The target is an ACT domain-containing protein from Archaea.

Target sequence: MMEIVSVFIQNMPGRLSQIMRELERFAIHGFSISDAGDFGIVQLCVEEPRAAMERLKQHDLIAHLTPALGIGKGDMNTVIEAFEEAGINIDEAIYAAIIDGEPMAVLKVSDTEHALDVLESTGITYR

Starting minibinder: SEELIKFIEEIERIINKFAKGKITAEEQYNKLRKVYKKLEKTGDDSKKAKLLKKELKKYIKVIKNEKDDKKIIKEAADLEYTMVEIINN

In silico complex, binder last:
Amino acid sequence: MMEIVSVFIQNMPGRLSQIMRELERFAIHGFSISDAGDFGIVQLCVEEPRAAMERLKQHDLIAHLTPALGIGKGDMNTVIEAFEEAGINIDEAIYAAIIDGEPMAVLKVSDTEHALDVLESTGITYR
Amino acid sequence: SEELIKFIEEIERIINKFAKGKITAEEQYNKLRKVYKKLEKTGDDSKKAKLLKKELKKYIKVIKNEKDDKKIIKEAADLEYTMVEIINN
């Protein structure tokens, strides 16, 4: 299991730039930005996610860690089909991450324990 | 450059709105074309700016002409990987 950093931001330009300034010393493996109406949520796949979260909190950003599954790019179609069959929703995703030189997707799912059972039954490697 | 990251943010928001069904394919195309024109107007000739312009233009062409969702998703991923590379230097 991996952890990603979730950051709540105002829906205005320059908020990703603000986050990148605070995380200048951290490698960013991937990100996504979703719109939640009055504000947005930036999901970050980053090295040292706990330290990154604490850095953002020190600068008055609302940030927390979220458990997530790292899936190799080549396995994504199989995983999506298996989760659909099992009734597991993908709540949020970073579909384009690069982790240790490997292209991956990072998924937040509705039922983590069930998702792990499905992945193990399929033999798909996950992080 | 902070200015280039602002363009990346805008691109990501548009793509995510389309992926979530909040805007149509035509709306995504028109919005991304506007971003591309703004990016050209900056006059930024850095390696990173040239790379972003190239990959964004490629994605815009694909979404204009392509009907196969798998091909559109692949080109979106290529653009997203490029944006990650730009953020990391």
């Amino acid at each position: 299991m991996m952890e990603i950093v979730s950051v709540f931001i105002q829906n205005m330009p320059g908020r990703l730039s603000q986050i990148m300034r605070e995380l200048e010393r951290f490698a960013i493996h991937g990100f996504s930005i979703s719109d939640a109406g009055d504000f947005g949520i930036v999901q970050l796949c980053v090295e040292e996610p706990r330290a990154a979260m604490e850095r953002l909190k020190q600068h008055d950003l609302i940030a927390h860690l979220t458990p997530a599954l790292g899936i190799g790019k080549g396995d994504m179609n199989t995983v999506i089909e298996a989760f659909e069959e099992a009734g597991i929703n993908i709540d949020e995703a970073i579909y384009a991450a690069i982790i240790d030189g490997e292209p991956m997707a990072v998924l937040k799912v509705s039922d983590t324990e069930h998702a792990l059972d499905v992945l193990e039954s399929t033999g798909i490697t996950y992080r | 450059s902070e200015e280039l990251i602002k363009f990346i943010e805008e691109i990501e928001r548009i793509i995510n709105k389309f992926a979530k069904g909040k805007i149509t394919a035509e709306e995504q195309y028109n919005k991304l074309r506007k971003v591309y024109k703004k990016l050209e107007k900056t006059g930024d000739d850095s390696k990173k700016a040239k790379l972003l312009k190239k990959e964004l233009k490629k994605y815009i062409k694909v979404i204009k002409n392509e009907k196969d969702d798998k091909k559109i998703i692949k080109e979106a991923a290529d653009l997203e990987y490029t944006m990650v590379e730009i953020i990391n230097n």

All structures here were computed models of the binder with its target, and all outcomes were predictions, not measurements.

The first step put serine in place of the binder's Glu2 and methionine in place of Glu9, both on helix 1. Glu2 had formed a salt bridge with target Arg21, while Glu9 had hydrogen-bonded to the backbone of target Gly14, Arg15 and Leu16. The prediction hardly moved, and the starting sequence remained the working design. Ser2 made no lasting contact, but Met9 lay against target Leu16, Met20, Phe31 and Ile33, so nonpolar packing may have offset the lost polar bonds.

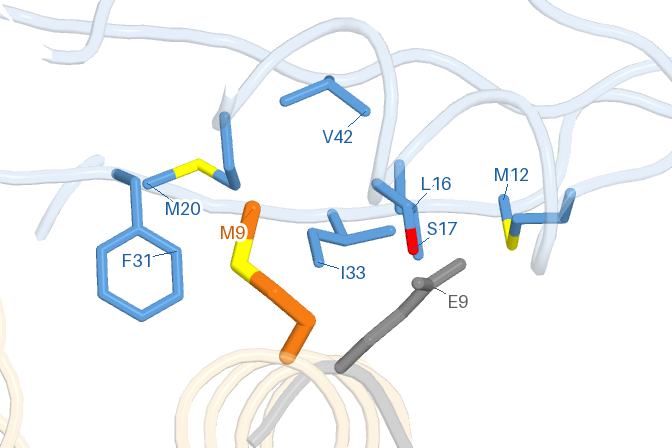
Methionine (orange) in place of Glu9 (gray), with target residues including Leu16, Met20 and Phe31 in blue. The close-ups each come from a single predicted structure, whose polar contacts are dashed; the text counts only contacts that most of the models share.

Next came lysine in place of Ile5, which had rested on target Leu16, Ser17 and Met20, and glutamate in place of Arg13, which had hydrogen-bonded to target Asn11. The pair came out behind in the prediction and was dropped. No reliable pose emerged; either a charge on a largely nonpolar patch or the lost hydrogen bond could have been responsible.

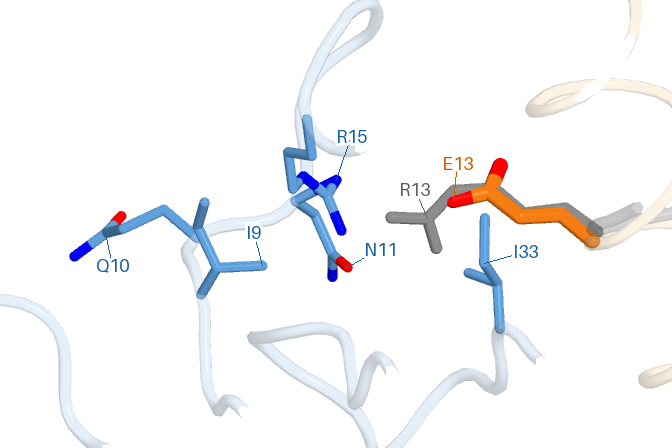
Glutamate in place of Arg13, near target Asn11, Arg15 and Ile33.

On helix 4, aspartate in place of Ile87 changed a residue nestled against target Met20, Ile28 and Phe31. This was predicted to destabilize the complex. The binder could not be placed with confidence, probably because burying a carboxylate among hydrophobic side chains is costly.

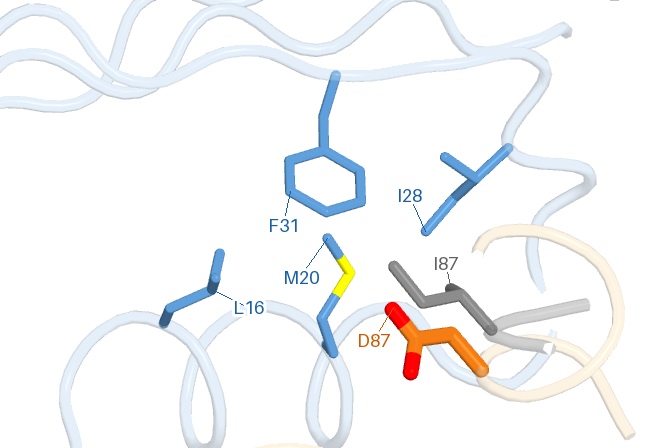
Aspartate in place of Ile87, near target Met20, Ile28 and Phe31.

The binder's Asn16 only grazed target Ile33. With aspartate in place of Asn16, the design fell behind in the prediction and had no dependable pose. So faint a contact did not explain this, though repulsion from nearby target Asp35 was possible.

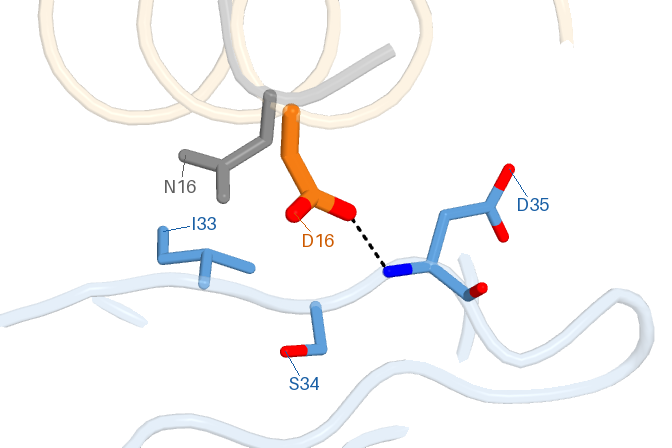
Aspartate in place of Asn16, beside target Ile33, Ser34 and Asp35.

Arginine in place of Glu9, the partner of the target backbone around Gly14, was paired with aspartate in place of Glu85, which had no regular contact. Together they were predicted to destabilize the complex. The pose became uncertain, perhaps because arginine cannot accept hydrogen bonds as glutamate does, although the mutations were not separated.

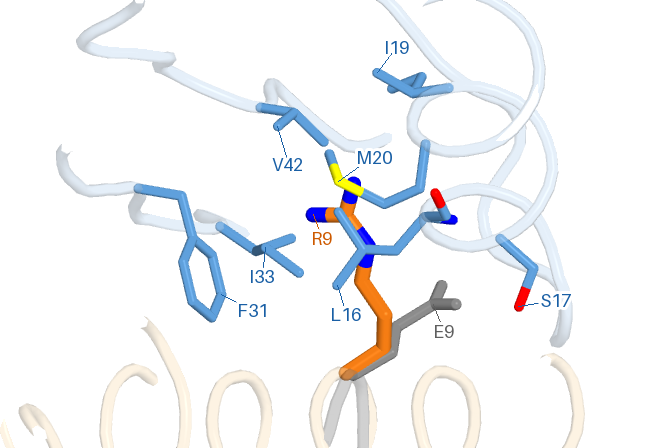
Arginine in place of Glu9, overlaid on the earlier design's pose near target Leu16, Met20 and Phe31.

Another step combined lysine in place of Glu9 with leucine in place of Glu12. Glu12 had lain along the target strand from Phe31 to Ile33, hydrogen-bonding to the Ile33 backbone. The variant came out behind in the prediction, with no clear binding mode. Removing both carboxylates plausibly cost helix 1 its hold on the target backbone.

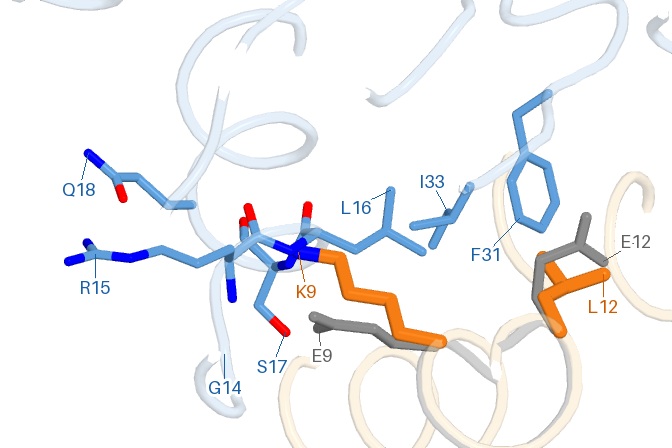
Lysine in place of Glu9 and leucine in place of Glu12, overlaid on the earlier design's pose near target Leu16, Phe31 and Ile33.

Isoleucine in place of Glu12 altered that strand contact alone. The model predicted a destabilized complex and offered no trustworthy pose. A branched, nonpolar side chain probably suited the strand's exposed polar backbone poorly.

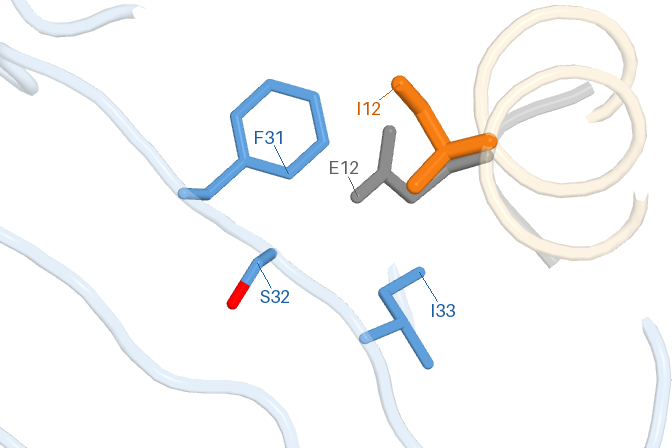
Isoleucine in place of Glu12, beside target Phe31, Ser32 and Ile33.

In a binder loop, glutamate in place of Lys22 replaced a hydrogen-bond donor to the backbone of target Asp35. It came out level in the prediction and was not kept. Glu22 found no steady partner, while binder Asn16 gained a hydrogen bond to target Ser32, suggesting that the loop contact was dispensable or compensated.

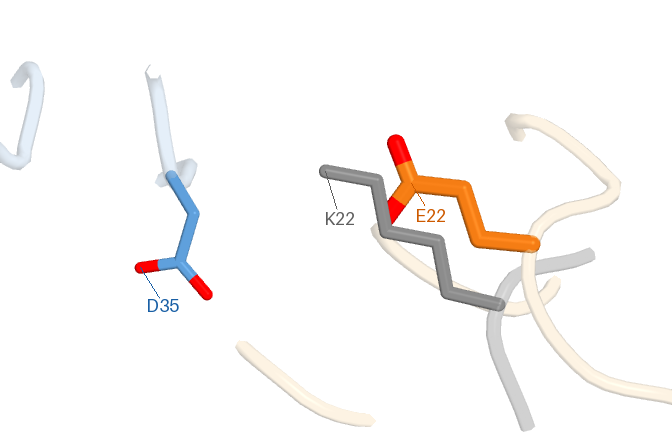
Glutamate in place of Lys22, with target Asp35.

Phenylalanine in place of Tyr81 removed the hydroxyl from a ring seated on target Ala96, Ile98 and Pro103. This mutation came out ahead in the prediction and entered the working design. The ring kept those contacts and added target Ala97, although binder Ile5 lost touch with target Met20. This nonpolar patch likely preferred a ring with no polar group to accommodate.

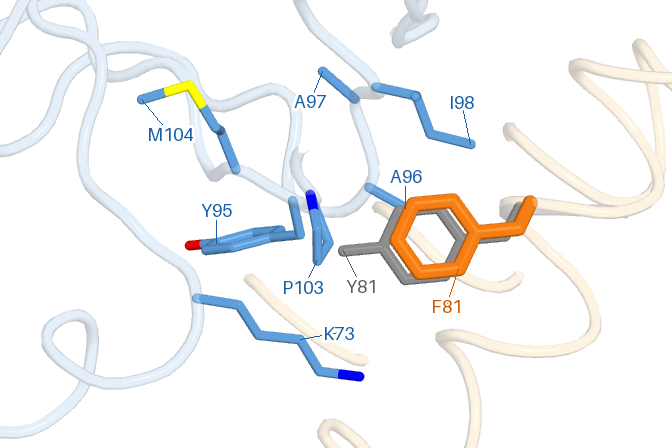
Phenylalanine in place of Tyr81, among target Ala96, Ala97, Ile98 and Pro103.

The following step introduced serine in place of Lys74, which had brushed target Asn77, and glutamine in place of Glu80, which had leaned on target Ala96. The pair was predicted to stabilize the complex greatly, and both were carried forward. Ser74 only skimmed target Met76 and Asn77, as Gln80 did target Tyr95 and Ala96. Binder Ile73 now reached Tyr95, while binder Glu2 lost a hydrogen bond to target Ser17. Shedding two charges may have helped helix 4 settle, but neither mutation could be credited alone.

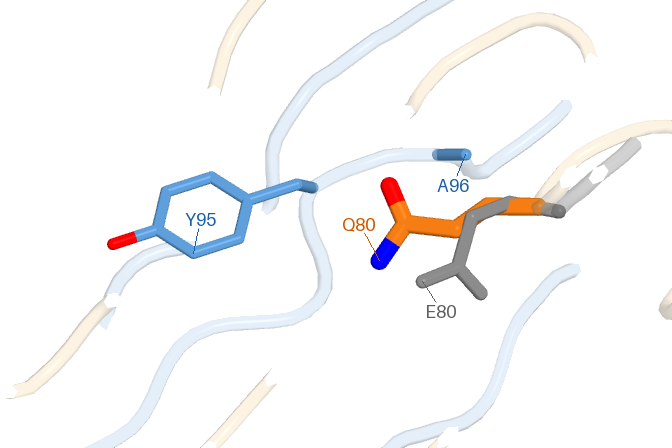
Glutamine in place of Glu80, beside target Tyr95 and Ala96.

Histidine in place of Arg13 changed a residue that now touched target Asn11 and Ile33 and formed a salt bridge with Asp35. Predicted stability was about the same, so arginine stayed. His13 kept the Ile33 contact and hydrogen-bonded to Asp35, perhaps making up for losses that included binder Lys17's salt bridge to the same aspartate.

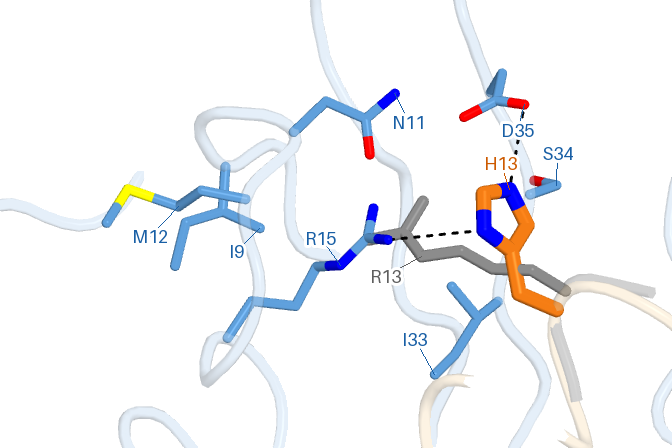
Histidine in place of Arg13, near target Asn11, Ile33 and Asp35.

Lysine in place of Glu9 was then tried alone, where glutamate still bonded to the backbone of target Gly14 and Leu16. It came out far behind in the prediction, without a credible pose. Backbone amides at the start of a helix tend to favor negative charge, so lysine was probably mismatched there, especially beside target Arg15.

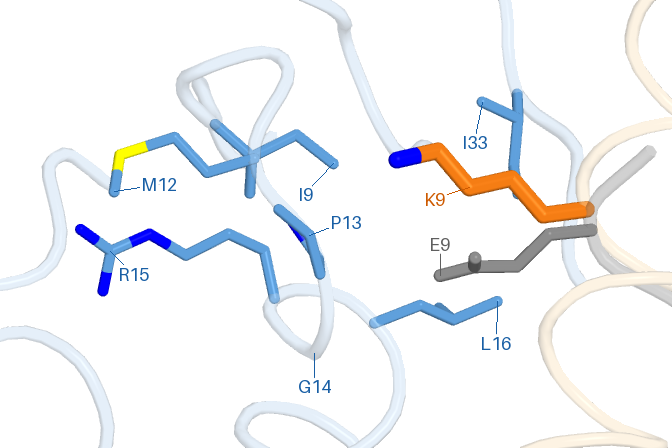
Lysine in place of Glu9, near target Gly14, Arg15 and Leu16.

Phenylalanine in place of Gln80 enlarged a side chain in light contact with target Tyr95 and Ala96. Strong destabilization was predicted. The ring pressed on both residues, but binder Phe81, Met83 and Val84 lost contact with target Ala97, Phe31 and Gly30, respectively. Its bulk seemed to gain local packing at the expense of its helix neighbors.

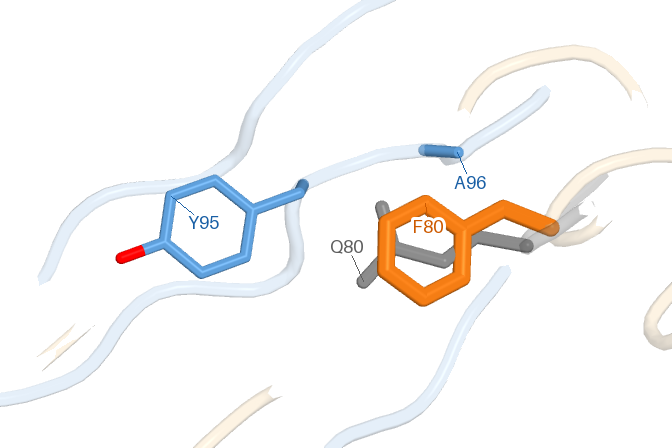
Phenylalanine in place of Gln80, beside target Tyr95 and Ala96.

Leucine in place of Ile87 reshaped the side chain facing target Met20, Ile28 and Phe31. The variant came out far ahead in the prediction and became the working design. Leu87 exchanged Ile28 for target Leu16, and binder Lys70 gained a salt bridge to target Glu81. Given the earlier aspartate result, this site appeared to want a hydrophobic residue, with leucine's branching the better fit.

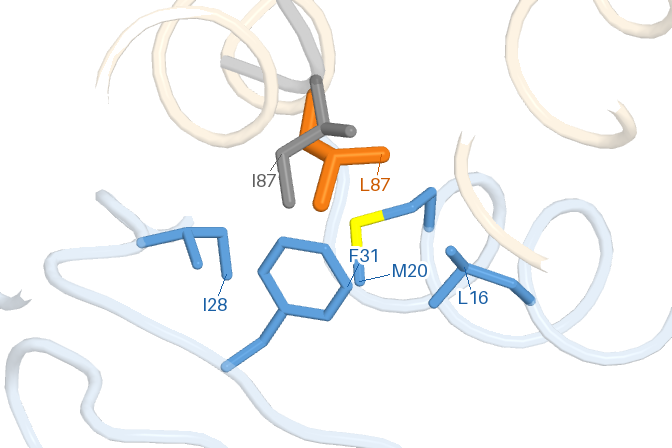
Leucine in place of Ile87, among target Leu16, Met20, Ile28 and Phe31.

Lysine in place of Ala77 lengthened a residue that just reached target Lys73 and Ala96. The prediction put it behind the working design. Lys77 made only glancing contact with target Tyr95 and Ala96, and binder Ala19 parted from Tyr95. Crowding, or positive charge near target Lys73, may have been the cause.

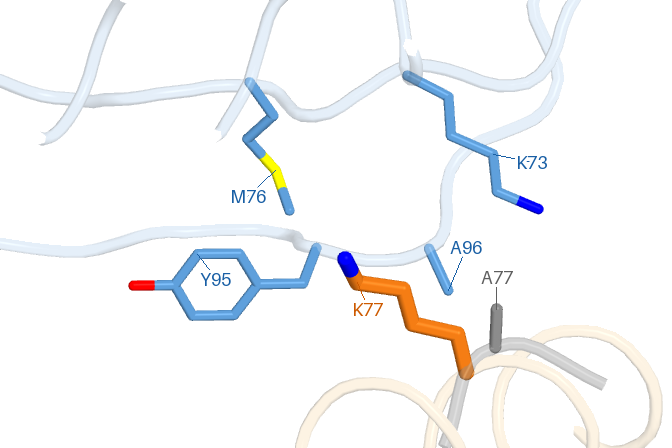
Lysine in place of Ala77, near target Lys73, Tyr95 and Ala96.

Binder Ile8 sat against target Phe31. Tryptophan in place of Ile8 was predicted to destabilize the complex severely. No convincing pose remained, suggesting that the indole was too large for the space.

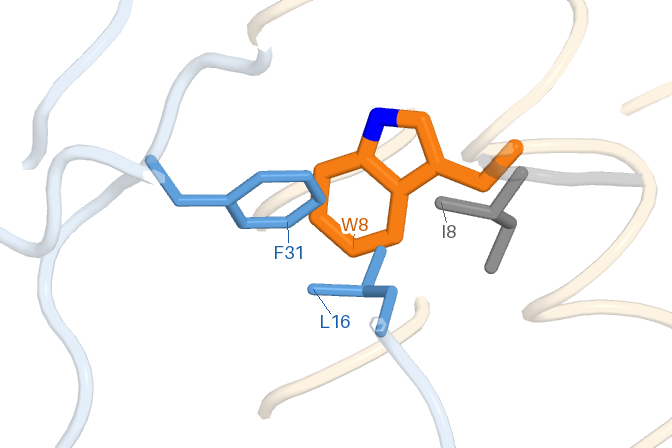
Tryptophan in place of Ile8, with target Leu16 and Phe31.

Aspartate in place of Glu12, on the target's Phe31 to Ile33 strand, came with glutamine in place of Phe81, on the patch around target Ala96. These mutations fell far behind in the prediction. Asp12 bonded to the Ile33 backbone but packed only against Phe31, and Gln81 retained only target Ile98. Thinner packing at either site could have accounted for the loss.

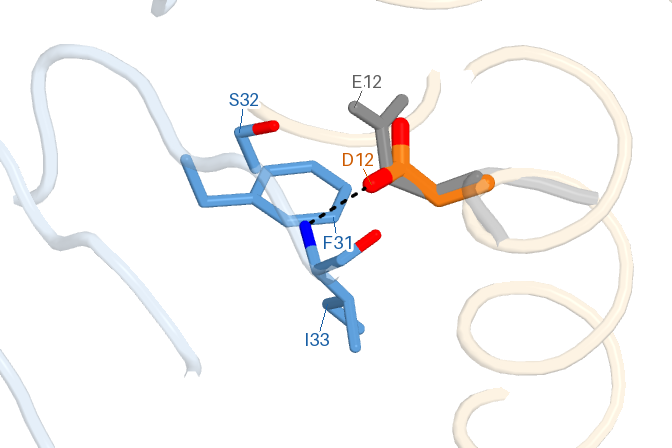
Aspartate in place of Glu12, beside target Phe31, Ser32 and Ile33.

Phenylalanine in place of Glu9 was combined with serine in place of Asn88. Both old residues had bonded to target backbone, Glu9 at Gly14 and Leu16, and Asn88 at Ile28. The prediction was a greatly destabilized complex. Phe9 touched target Leu16, Met20, Phe31, Ile33 and Val42 without the hydrogen bonds, while Ser88 kept its bond but lost its packing. A rigid ring may have fitted less well than flexible methionine, though serine could also have contributed.

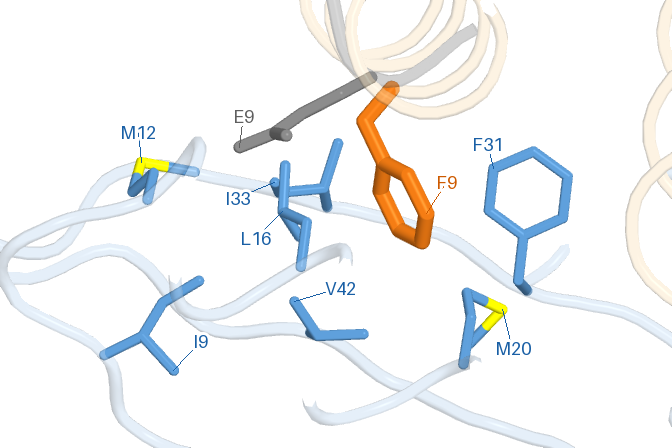
Phenylalanine in place of Glu9, among target Leu16, Met20, Phe31, Ile33 and Val42.

The best design overall carried serine in place of Lys74, glutamine in place of Glu80, phenylalanine in place of Tyr81 and leucine in place of Ile87. It came out far ahead of the start in the prediction, with a confidently modeled interface.

Final sequence: SEELIKFIEEIERIINKFAKGKITAEEQYNKLRKVYKKLEKTGDDSKKAKLLKKELKKYIKVIKNEKDDKKIISEAADLQFTMVEILNN

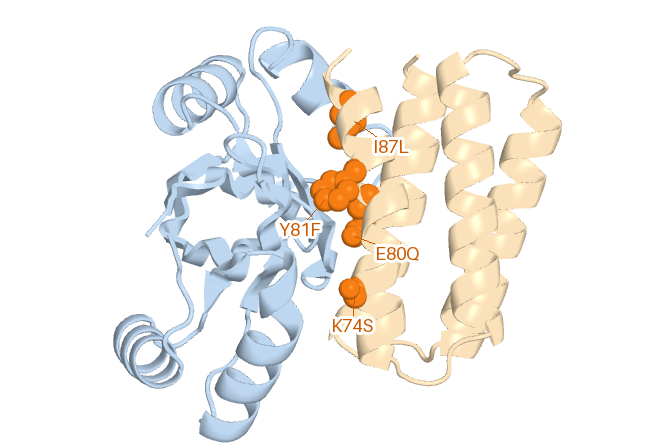
The whole final complex, with the target pale blue, the binder pale orange and the mutated side chains as orange spheres.

For this target, the predictions favored well-fitted hydrophobic side chains on binder helix 4: leucine at 87 against target Leu16, Met20 and Phe31, and phenylalanine at 81 against target Ala96 to Ile98 and Pro103. They also favored neutral serine at 74 and glutamine at 80, tested as a pair. On helix 1, they favored keeping Ile8 against target Phe31, Glu9 at the target backbone near Gly14, and Glu12 along the target strand, while binder positions 13 and 22 tolerated some change. They disfavored positive charge at binder positions 9 and 77, aspartate at 16 and 87, and bulky aromatic rings at 8 and 80.